# Side-chain mutations in a minibinder against a Trypanosoma Fes1 domain protein

The target came from a Trypanosoma protein containing a nucleotide exchange factor Fes1 domain, and the binder was a minibinder of 67 residues.

Target sequence: MSSNTCINTALLDFCTRLDNGPKASSGESNLPKRSPEEMQWLREALASVEQPERKIRRILDAVAGEGLSEDVCLEHLEELSDMVEDTNWAVEFVLGGGHRIILDFMHKRKLAAGSAEIRQAAAMVVAHAAQLNERAQKCFEEIQWQSVLVPMLMKEEDPAVIAALLHACSCLCRDYAPNAQLFARADGVDIIKGFLDVDSIGSRSNDKIVKRVLFFLSYLAEVVTVDVPDLTQRIAAVIDSDDDEVQVVVARALLSLAAKNLSAVRAVLQEEKPGCLSQWQSQLLEDDDCRRQLMRVLSGDELKG

Starting binder: SELMRYFIDLLFEIRDLLAEFRREFGDDVGDNTEDLDGPTKHRRRRLRRRMQFVLYQIKQAFEELFG

Backbone model:
């Protein structure tokens, strides 16, 4: 039995025939011109339109239940993830308590053990619901989301799930400082720094994860207190990446730290890792490239253009 | 009235969304995405979601006007 995702095509077509065009002079109503039979048909067709909160609750009840095959559960989570990318649907999701249900699902792991795809999809629901959505971010704050996601991030072994969890944490924190403070107080900064130690972390990290960690750290360094010497050392450890985009994100993160901590950043990069920027000195970088800007800041050149 | 104008604006919006949908994806507004690549699937699903929500707004306005 499908989840009632059908759109009534006849209703859509009827609605396109209801308008009399864009004329404002008849804005009161064209509906009184319709026959009683057409109005009754429209009333019945509209009655079949499902309320967003009911649809979301039905999906969430199915996901929270038992006896679902992994494939069906994944389909529900992916549908929910797609729905909550839309801000209006995301608001209905949190008003219906979806943020509590999805975090409880992730915490309890109610599905049969070990499915990375299920864990990844659940994380993506959180990410999409929270993205650029202060109302949703506040709802997640109220239920202390970090108490679920940070321990999961610490224990997770699958790099695709790790990337999704990082994305979810970033979406929860971005442009909403209370969540960044929660993340930091839960030792989240220390945990994500670990993904930059590529020799120790092994297959739990990759270039995608490193870029997400660096992007997230750039934001966090602006809004929470961080251990600047240690963070600088860990960011510098990936400065020699073969991936040009990783190098740019490294430079951006170091610039963010240097904005308020120039002495500490300079000390690490020039005294403990001398020559770490030499590869950038020989390149033809654009004036607005973060790597060029970082080199200027570290040399004491205040004219960055 | 202000509610009637809102209702009619929703009818214009659903008309425009449906025209856009049909122009890119054809007449079938169902869930079938079997032959679509990833970015096209995503764009189709987003537009379907938008139409679903606008229909809900139409329902709500209709009930207020005529319920």
């Amino acid at each position: 039995m499908s989840s009632n995702t059908c759109i009534n095509t006849a209703l859509l077509d009827f609605c396109t025939r209801l308008d009399n065009g864009p004329k404002a002079s008849s804005g009161e109503s064209n509906l009184p011109k319709r026959s009683p039979e057409e109005m009754q048909w429209l009333r019945e067709a509209l009655a079949s339109v499902e309320q967003p909160e009911r649809k979301i609750r039905r999906i969430l009840d199915a996901v929270a239940g038992e006896g679902l095959s992994e494939d069906v559960c994944l389909e529900h989570l992916e549908e929910l993830s797609d729905m909550v990318e839309d801000t209006n649907w995301a608001v209905e999701f949190v008003l219906g308590g979806g943020h509590r249900i999805i975090l409880d699902f992730m915490h309890k792991r109610k599905l049969a053990a070990g499915s990375a795809e299920i864990r990844q999809a659940a994380a993506m629901v959180v990410a999409h619901a929270a993205q650029l959505n202060e109302r949703a971010q506040k709802c997640f704050e109220e239920i202390q989301w970090q108490s679920v996601l940070v321990p999961m991030l610490m224990k997770e072994e699958d790099p695709a799930v790790i990337a999704a969890l990082l994305h979810a944490c970033s979406c929860l924190c971005r442009d909403y400082a209370p969540n960044a403070q929660l993340f930091a107080r839960a030792d989240g900064v220390d945990i994500i720094k670990g993904f930059l130690d590529v020799d120790s972390i092994g297959s739990r990290s990759n270039d995608k994860i490193v870029k997400r960690v660096l992007f997230f750290l750039s934001y966090l360094a602006e809004v929470v207190t961080v251990d600047v010497p240690d963070l600088t050392q860990r960011i510098a450890a990936v400065i020699d990446s073969d991936d040009d985009e990783v190098q740019v994100v490294v430079a951006r993160a170091l610039l963010s730290l240097a904005a308020k901590n120039l002495s500490a950043v300079r000390a690490v990069l020039q005294e403990e890792k001398p020559g770490c920027l030499s590869q950038w000195q020989s390149q033809l970088l654009e004036d607005d490239d973060c790597r060029r800007q970082l080199m200027r800041v570290l040399s004491g050149d205040e004219l960055k253009g | 009235s202000e509610l009637m104008r809102y209702f009619i604006d929703l009818l214009f919006e659903i008309r425009d969304l449906l025209a856009e949908f049909r122009r890119e994806f054809g007449d079938d507004v169902g869930d079938n995405t079997e032959d679509l690549d990833g970015p096209t699937k995503h764009r189709r699903r987003r537009l379907r979601r938008r139409m679903q929500f606008v229909l809900y707004q139409i329902k709500q306005a209709f009930e207020e006007l005529f319920g």

The site on the target was mostly helical. It combined a hydrophobic surface, including Ile7, Leu12, Leu18, Leu42 and Leu46, with an acidic stretch running from Glu75 to Glu92. The binder presented two helices, the first lying against target Leu12, Cys15 and Leu18, and the second reaching from target Ile7 and Glu79 past Pro52 to Leu46 and Met39.

All structures and outcomes described here were computed, not measured. Each mutant was made from, and compared with, the best design so far, called the template.

1. With Arg48Lys in the binder, affinity for the target was predicted to fall. Arg48, in the binder's second helix, had rested against target Ile7 and donated a hydrogen bond to the backbone of target Thr5. The mutant could not be placed reliably on the target. Lysine preserved the positive charge, so the loss may have reflected its shorter reach or its lack of a broad guanidinium group. The starting design remained the template.

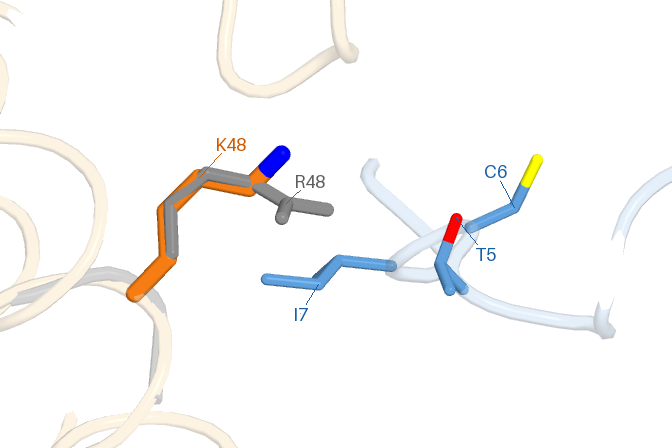
Arg48Lys laid onto the earlier pose near target Thr5, Cys6 and Ile7, with the old side chain in gray, the new one in orange and target residues in blue. The close-ups each come from a single predicted structure, whose polar contacts are dashed; a bond that most other predictions lack is treated as absent in the text.

2. The predicted consequence of Gln52Glu for complex formation was a gain. In the second helix, Gln52 had touched target Ile7 and hydrogen-bonded to the backbone of target Thr5. Glutamate kept the Ile7 contact and exchanged the hydrogen bond for a salt bridge with target Lys55, while binder Val29 lost its own contact with Ile7. Since glutamine and glutamate have nearly the same shape, the new charge pair was the likely source of the gain. Glu52 was carried forward.

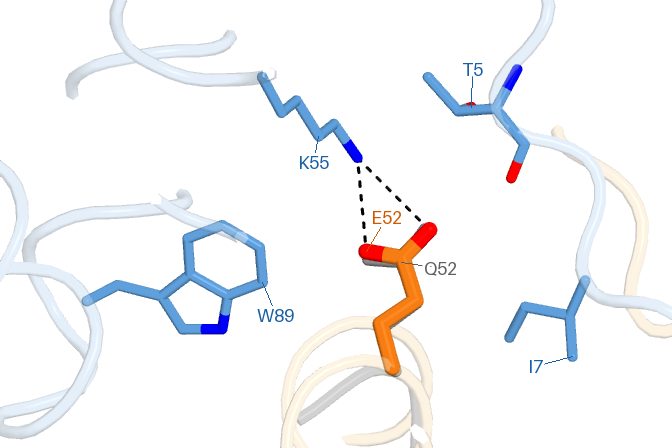
Gln52Glu with target Thr5, Ile7, Lys55 and Trp89.

3. The Glu52Asp mutant was predicted to bind far less strongly. Glu52 had both lain against target Ile7 and paired with target Lys55, whereas aspartate yielded no dependable model of the complex. Aspartate has the same charge but is one methylene group shorter than either glutamate or glutamine. This suggested that a negative charge helped only on a side chain long enough to reach its partners. Glu52 was retained.

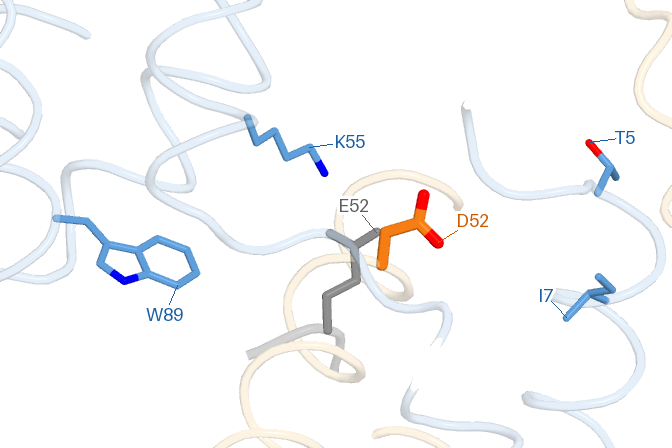
Glu52Asp with target Thr5, Ile7, Lys55 and Trp89.

4. Versus the template, Tyr56Ile was computed to bind far worse. The ring of Tyr56, in the second helix, had lain against target Gln51 and Pro52. With isoleucine, the binder's position became uncertain. Aromatic rings often stack well on proline, and a shorter, branched side chain probably could not supply the same flat surface, despite being hydrophobic. The mutation was discarded.

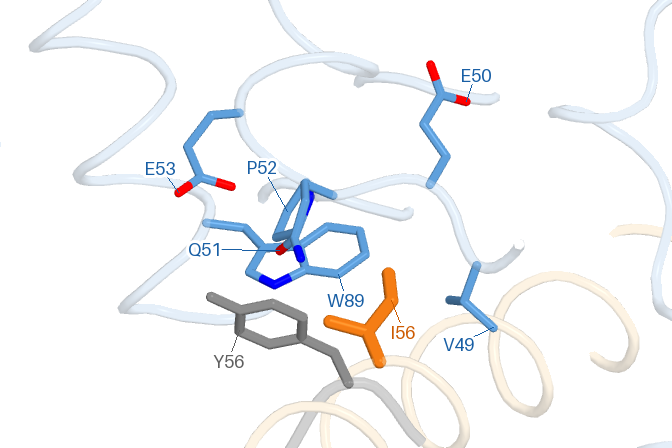
Tyr56Ile beside target Val49 through Glu53 and Trp89.

5. In comparison to the template, the binder carrying Arg46Phe showed a loss of predicted affinity. Arg46, in the second helix, had only grazed target Glu85, and phenylalanine found no lasting partner. The binder shifted: its Lys59 gained a hydrogen bond to the backbone of target Leu46, but its Ile8 left target Ser29 and its Glu52 left target Ile7. A nonpolar ring may have been ill suited to this acidic neighborhood, although the local contacts did not explain the shift. Arg46 stayed.

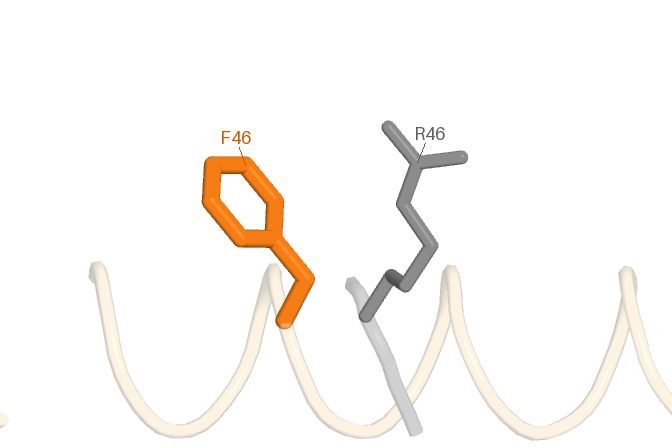
Arg46Phe, with the old binder laid onto the new pose and no target residue near enough to be drawn.

6. The Phe7Tyr mutation was predicted to help binding. Phe7, in the first helix, had leaned on target Leu31, whereas tyrosine merely brushed target Leu42. Nearby, binder Met4 gained contact with target Glu28, and binder Ile8 traded target Ser29 for Glu28 and Leu31. Farther away, binder Arg48 lost its hydrogen bond to target Thr5, and binder Met51 parted from target Ile7. Because tyrosine itself touched so little, the benefit may have come from the repacking of its neighbors. Tyr7 joined Glu52 in the template.

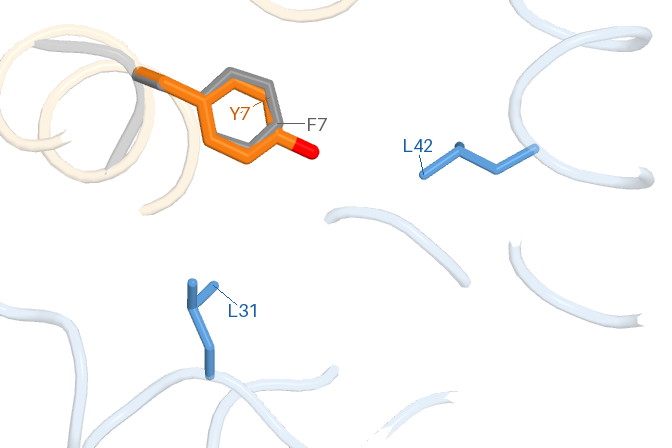
Phe7Tyr with target Leu31 and Leu42.

7. With Tyr56Arg in the binder, affinity was expected to fall steeply. The template's tyrosine still lay against target Gln51 and Pro52, but no trustworthy arrangement emerged for the mutant. A long, charged side chain had now fared as poorly as a compact, nonpolar one, which strengthened the inference that this position needed a ring. Tyr56 was kept.

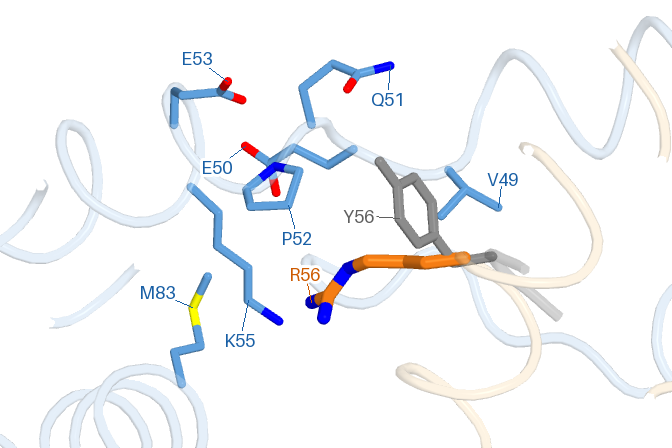
Tyr56Arg beside target Val49 through Glu53, Lys55 and Met83.

8. For complex formation, Arg45Glu made essentially no predicted difference. Arg45, in the second helix, had lain against target Asp82 and formed a salt bridge with it, while glutamate made no persistent contact. Binder Arg49 moved against Asp82 and away from the like charge of target Lys55, and binder Ile8 lost touch with target Leu31. Relief of that repulsion may have offset the missing salt bridge. The template was unchanged.

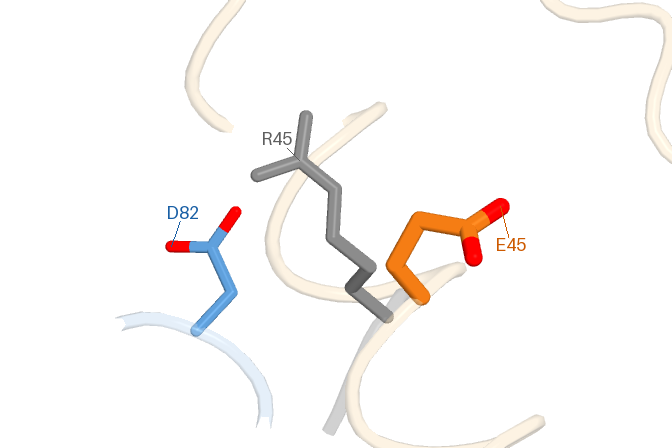
Arg45Glu with target Asp82.

9. The His42Arg mutant was predicted to bind about as strongly as the template. His42, early in the second helix, had hydrogen-bonded to target Glu85. Arginine instead made only glancing contact with target Glu78, and binder Ile8 separated from target Glu28. The hydrogen bond appeared dispensable, and extra positive charge near the acidic stretch brought no evident reward. His42 was retained.

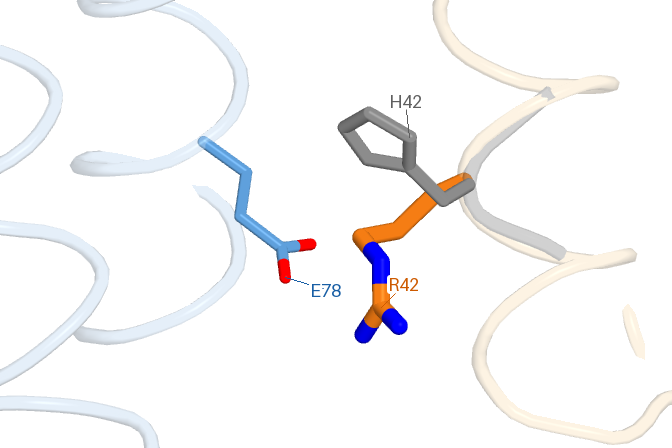
His42Arg near target Glu78, with the old binder laid onto the new pose.

10. Versus the template, Lys59Val was computed to bind far worse. Lys59, in the second helix, had stretched along target Leu46 and Val49 and hydrogen-bonded to the backbone of target Ala47 and Val49. The mutant had no well-defined position on the target. Lysine offers a hydrocarbon stem for packing and an amino group for backbone carbonyls, and valine presumably fell short because it had neither the length nor the donor. Lys59 stayed.

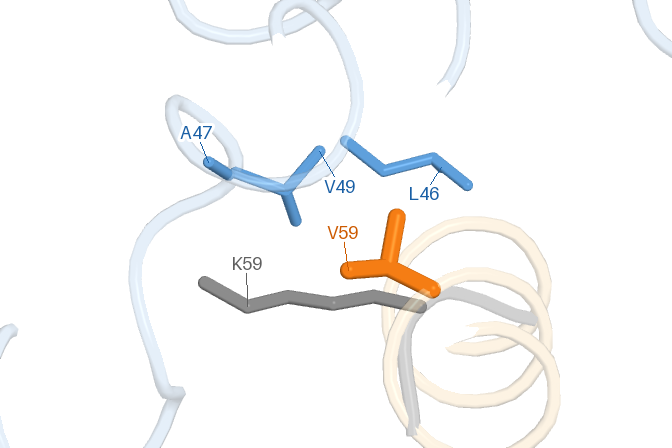
Lys59Val laid onto the earlier pose beside target Leu46, Ala47 and Val49.

11. In comparison to the template, the binder carrying Arg49Phe showed a gain in predicted affinity. Arg49, in the second helix, had touched target Met83 but held its positive charge close to target Lys55. Phenylalanine fitted against target Lys55, Glu79, Asp82 and Met83, and its backbone kept a hydrogen bond to target Trp89. Binder Lys41 and Arg45 also gained salt bridges with target Glu75, and binder His42 met target Glu78. The ring probably removed a repulsion while covering more surface, since even charged residues offer carbon atoms for packing. Phe49 was carried forward with Tyr7 and Glu52.

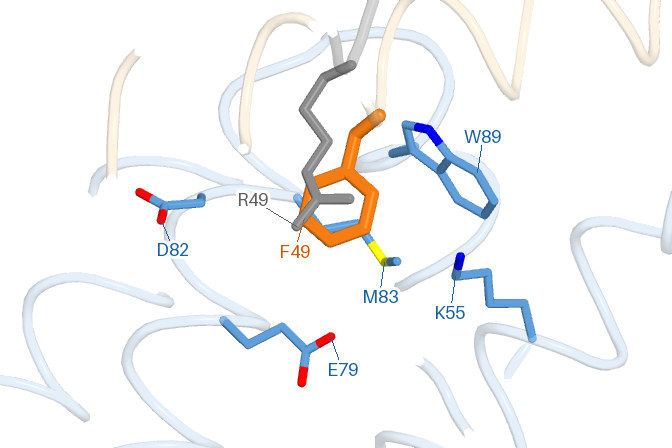
Arg49Phe with target Lys55, Glu79, Asp82, Met83 and Trp89.

12. The Leu11Ile mutation was neutral for predicted binding. At this position in the binder's first helix, both isomers rested on target Cys15 and Leu18. Elsewhere, binder Lys59 added a contact with target Ala47. The hydrophobic patch seemed indifferent to where the side chain branched, and the template kept its leucine.

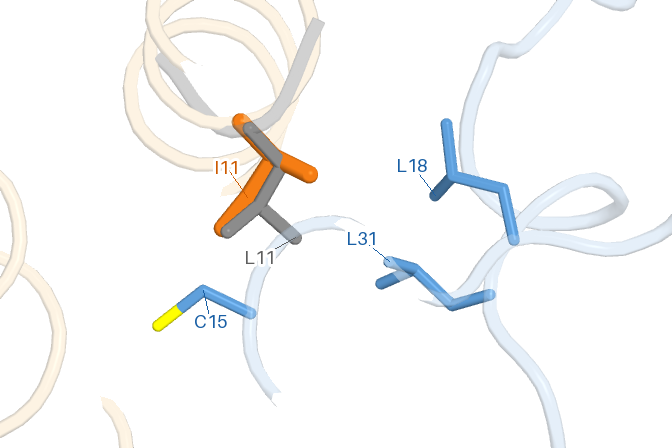
Leu11Ile with target Cys15, Leu18 and Leu31.

13. With Leu11Tyr in the binder, affinity was expected to hold steady. Tyrosine preserved the contacts with target Cys15 and Leu18 and extended to target Leu31, which binder Tyr7 now touched as well. The position evidently had room for a ring, but covering Cys15 and Leu18 may have been all that mattered there. The mutation was not adopted.

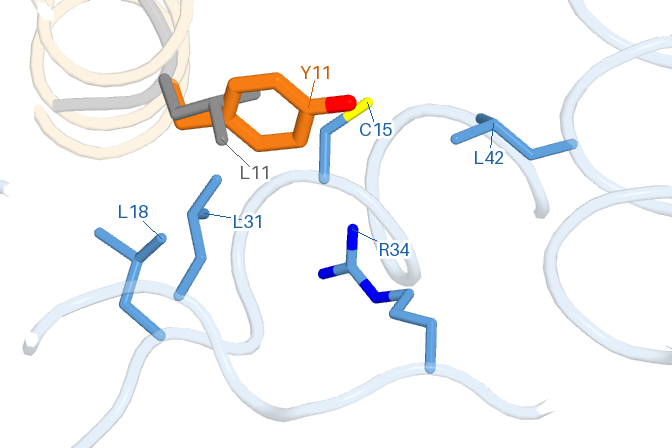
Leu11Tyr with target Cys15, Leu18, Leu31, Arg34 and Leu42.

14. The computed consequence of Arg46His for complex formation was negligible. In this template, binder Arg46 lay against target Asp82 and Glu85 and formed salt bridges with both. Histidine instead hydrogen-bonded to the backbone of Asp82 and touched target Glu85 and Asp86, while binder Arg50 also settled against Asp86. One set of polar contacts apparently substituted for another, which phenylalanine could not have offered in the earlier template. Arg46 remained.

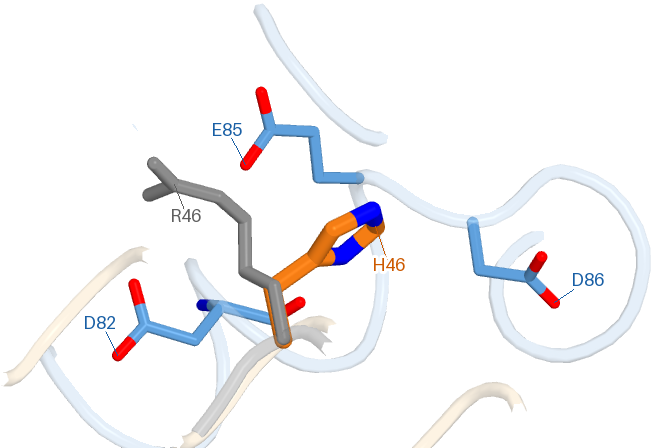
Arg46His with target Asp82, Glu85 and Asp86.

15. The Phe12Arg mutant was predicted to bind about as strongly as the template. Phe12, in the first helix, had contacted target Leu18, Lys23 and Asn30, of which arginine kept only Leu18. Binder Ile8 also left target Gly27, and binder Asp9 lost its salt bridge with target Lys23. The contacts did not explain why these losses cost so little. Phe12 was kept.

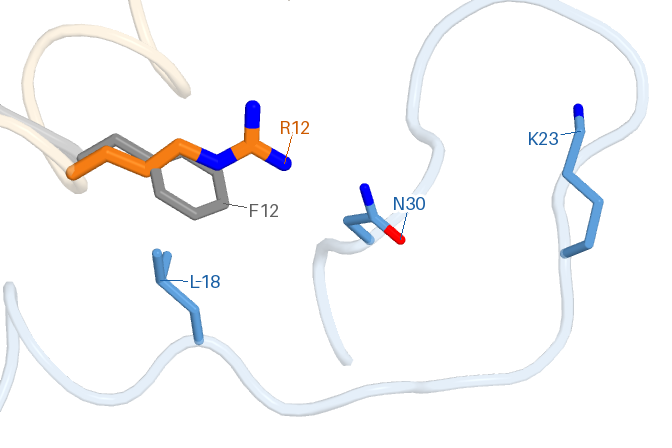
Phe12Arg with target Leu18, Lys23 and Asn30.

16. Versus the template, Arg50Lys was modelled as binding about equally well. Either side chain, projecting from the second helix, only skimmed target Asp86 and Trp89, and binder Lys59 gained a contact with target Ala47. Unlike the same exchange at position 48, this one had no hydrogen bond to the target to disturb, which may explain the tolerance. The template was left as it was.

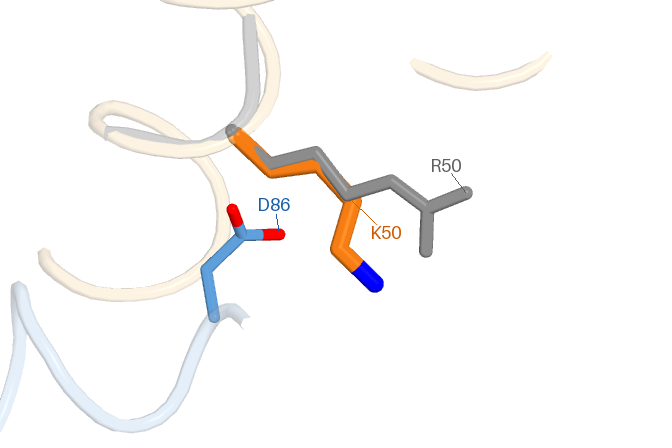
Arg50Lys with target Asp86.

The best design overall was mutant 11, which combined Phe7Tyr, Arg49Phe and Gln52Glu. It was predicted to bind far better than the starting design, and its interface was modelled with confidence.

Final binder: SELMRYYIDLLFEIRDLLAEFRREFGDDVGDNTEDLDGPTKHRRRRLRFRMEFVLYQIKQAFEELFG

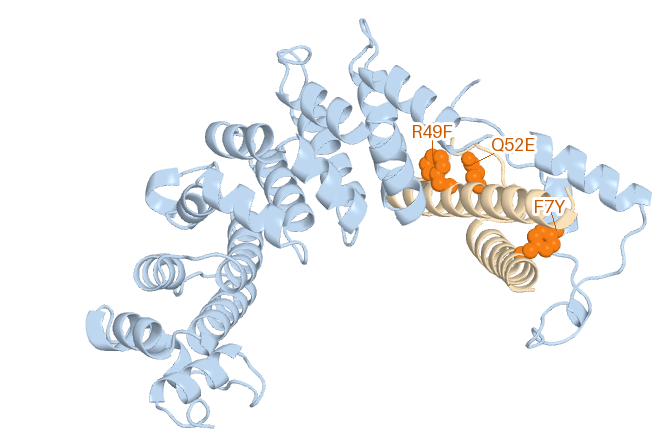
The whole final complex, with the target in pale blue, the binder in pale orange and the side chains of binder Tyr7, Phe49 and Glu52 as orange spheres.

The predictions favored a binder with closely matched side chains along its second helix. Position 49 did better with phenylalanine than with a positive charge beside target Lys55, and position 52 did best with a glutamate long enough to pair with that lysine. Position 56 favored tyrosine against target Gln51 and Pro52, and position 59 a lysine able to reach the backbone of target Ala47 and Val49. Arginine was preferred to lysine at position 48, at least in the starting design, and tyrosine to phenylalanine at position 7 of the first helix.

Around these positions, binder Ile14, Leu18, Val29 and Leu55 covered target Leu12, and binder Ile58 and Phe62 covered target Leu46, although none of them was varied. Binder positions 11 and 12 accepted the other bulky side chains tried, while positions 42, 45, 46 and 50 tolerated polar replacements along the acidic stretch. The changes to avoid, according to the predictions, were shortening the side chain at 48, 52 or 59, removing the ring at 56, and placing a nonpolar ring at 46.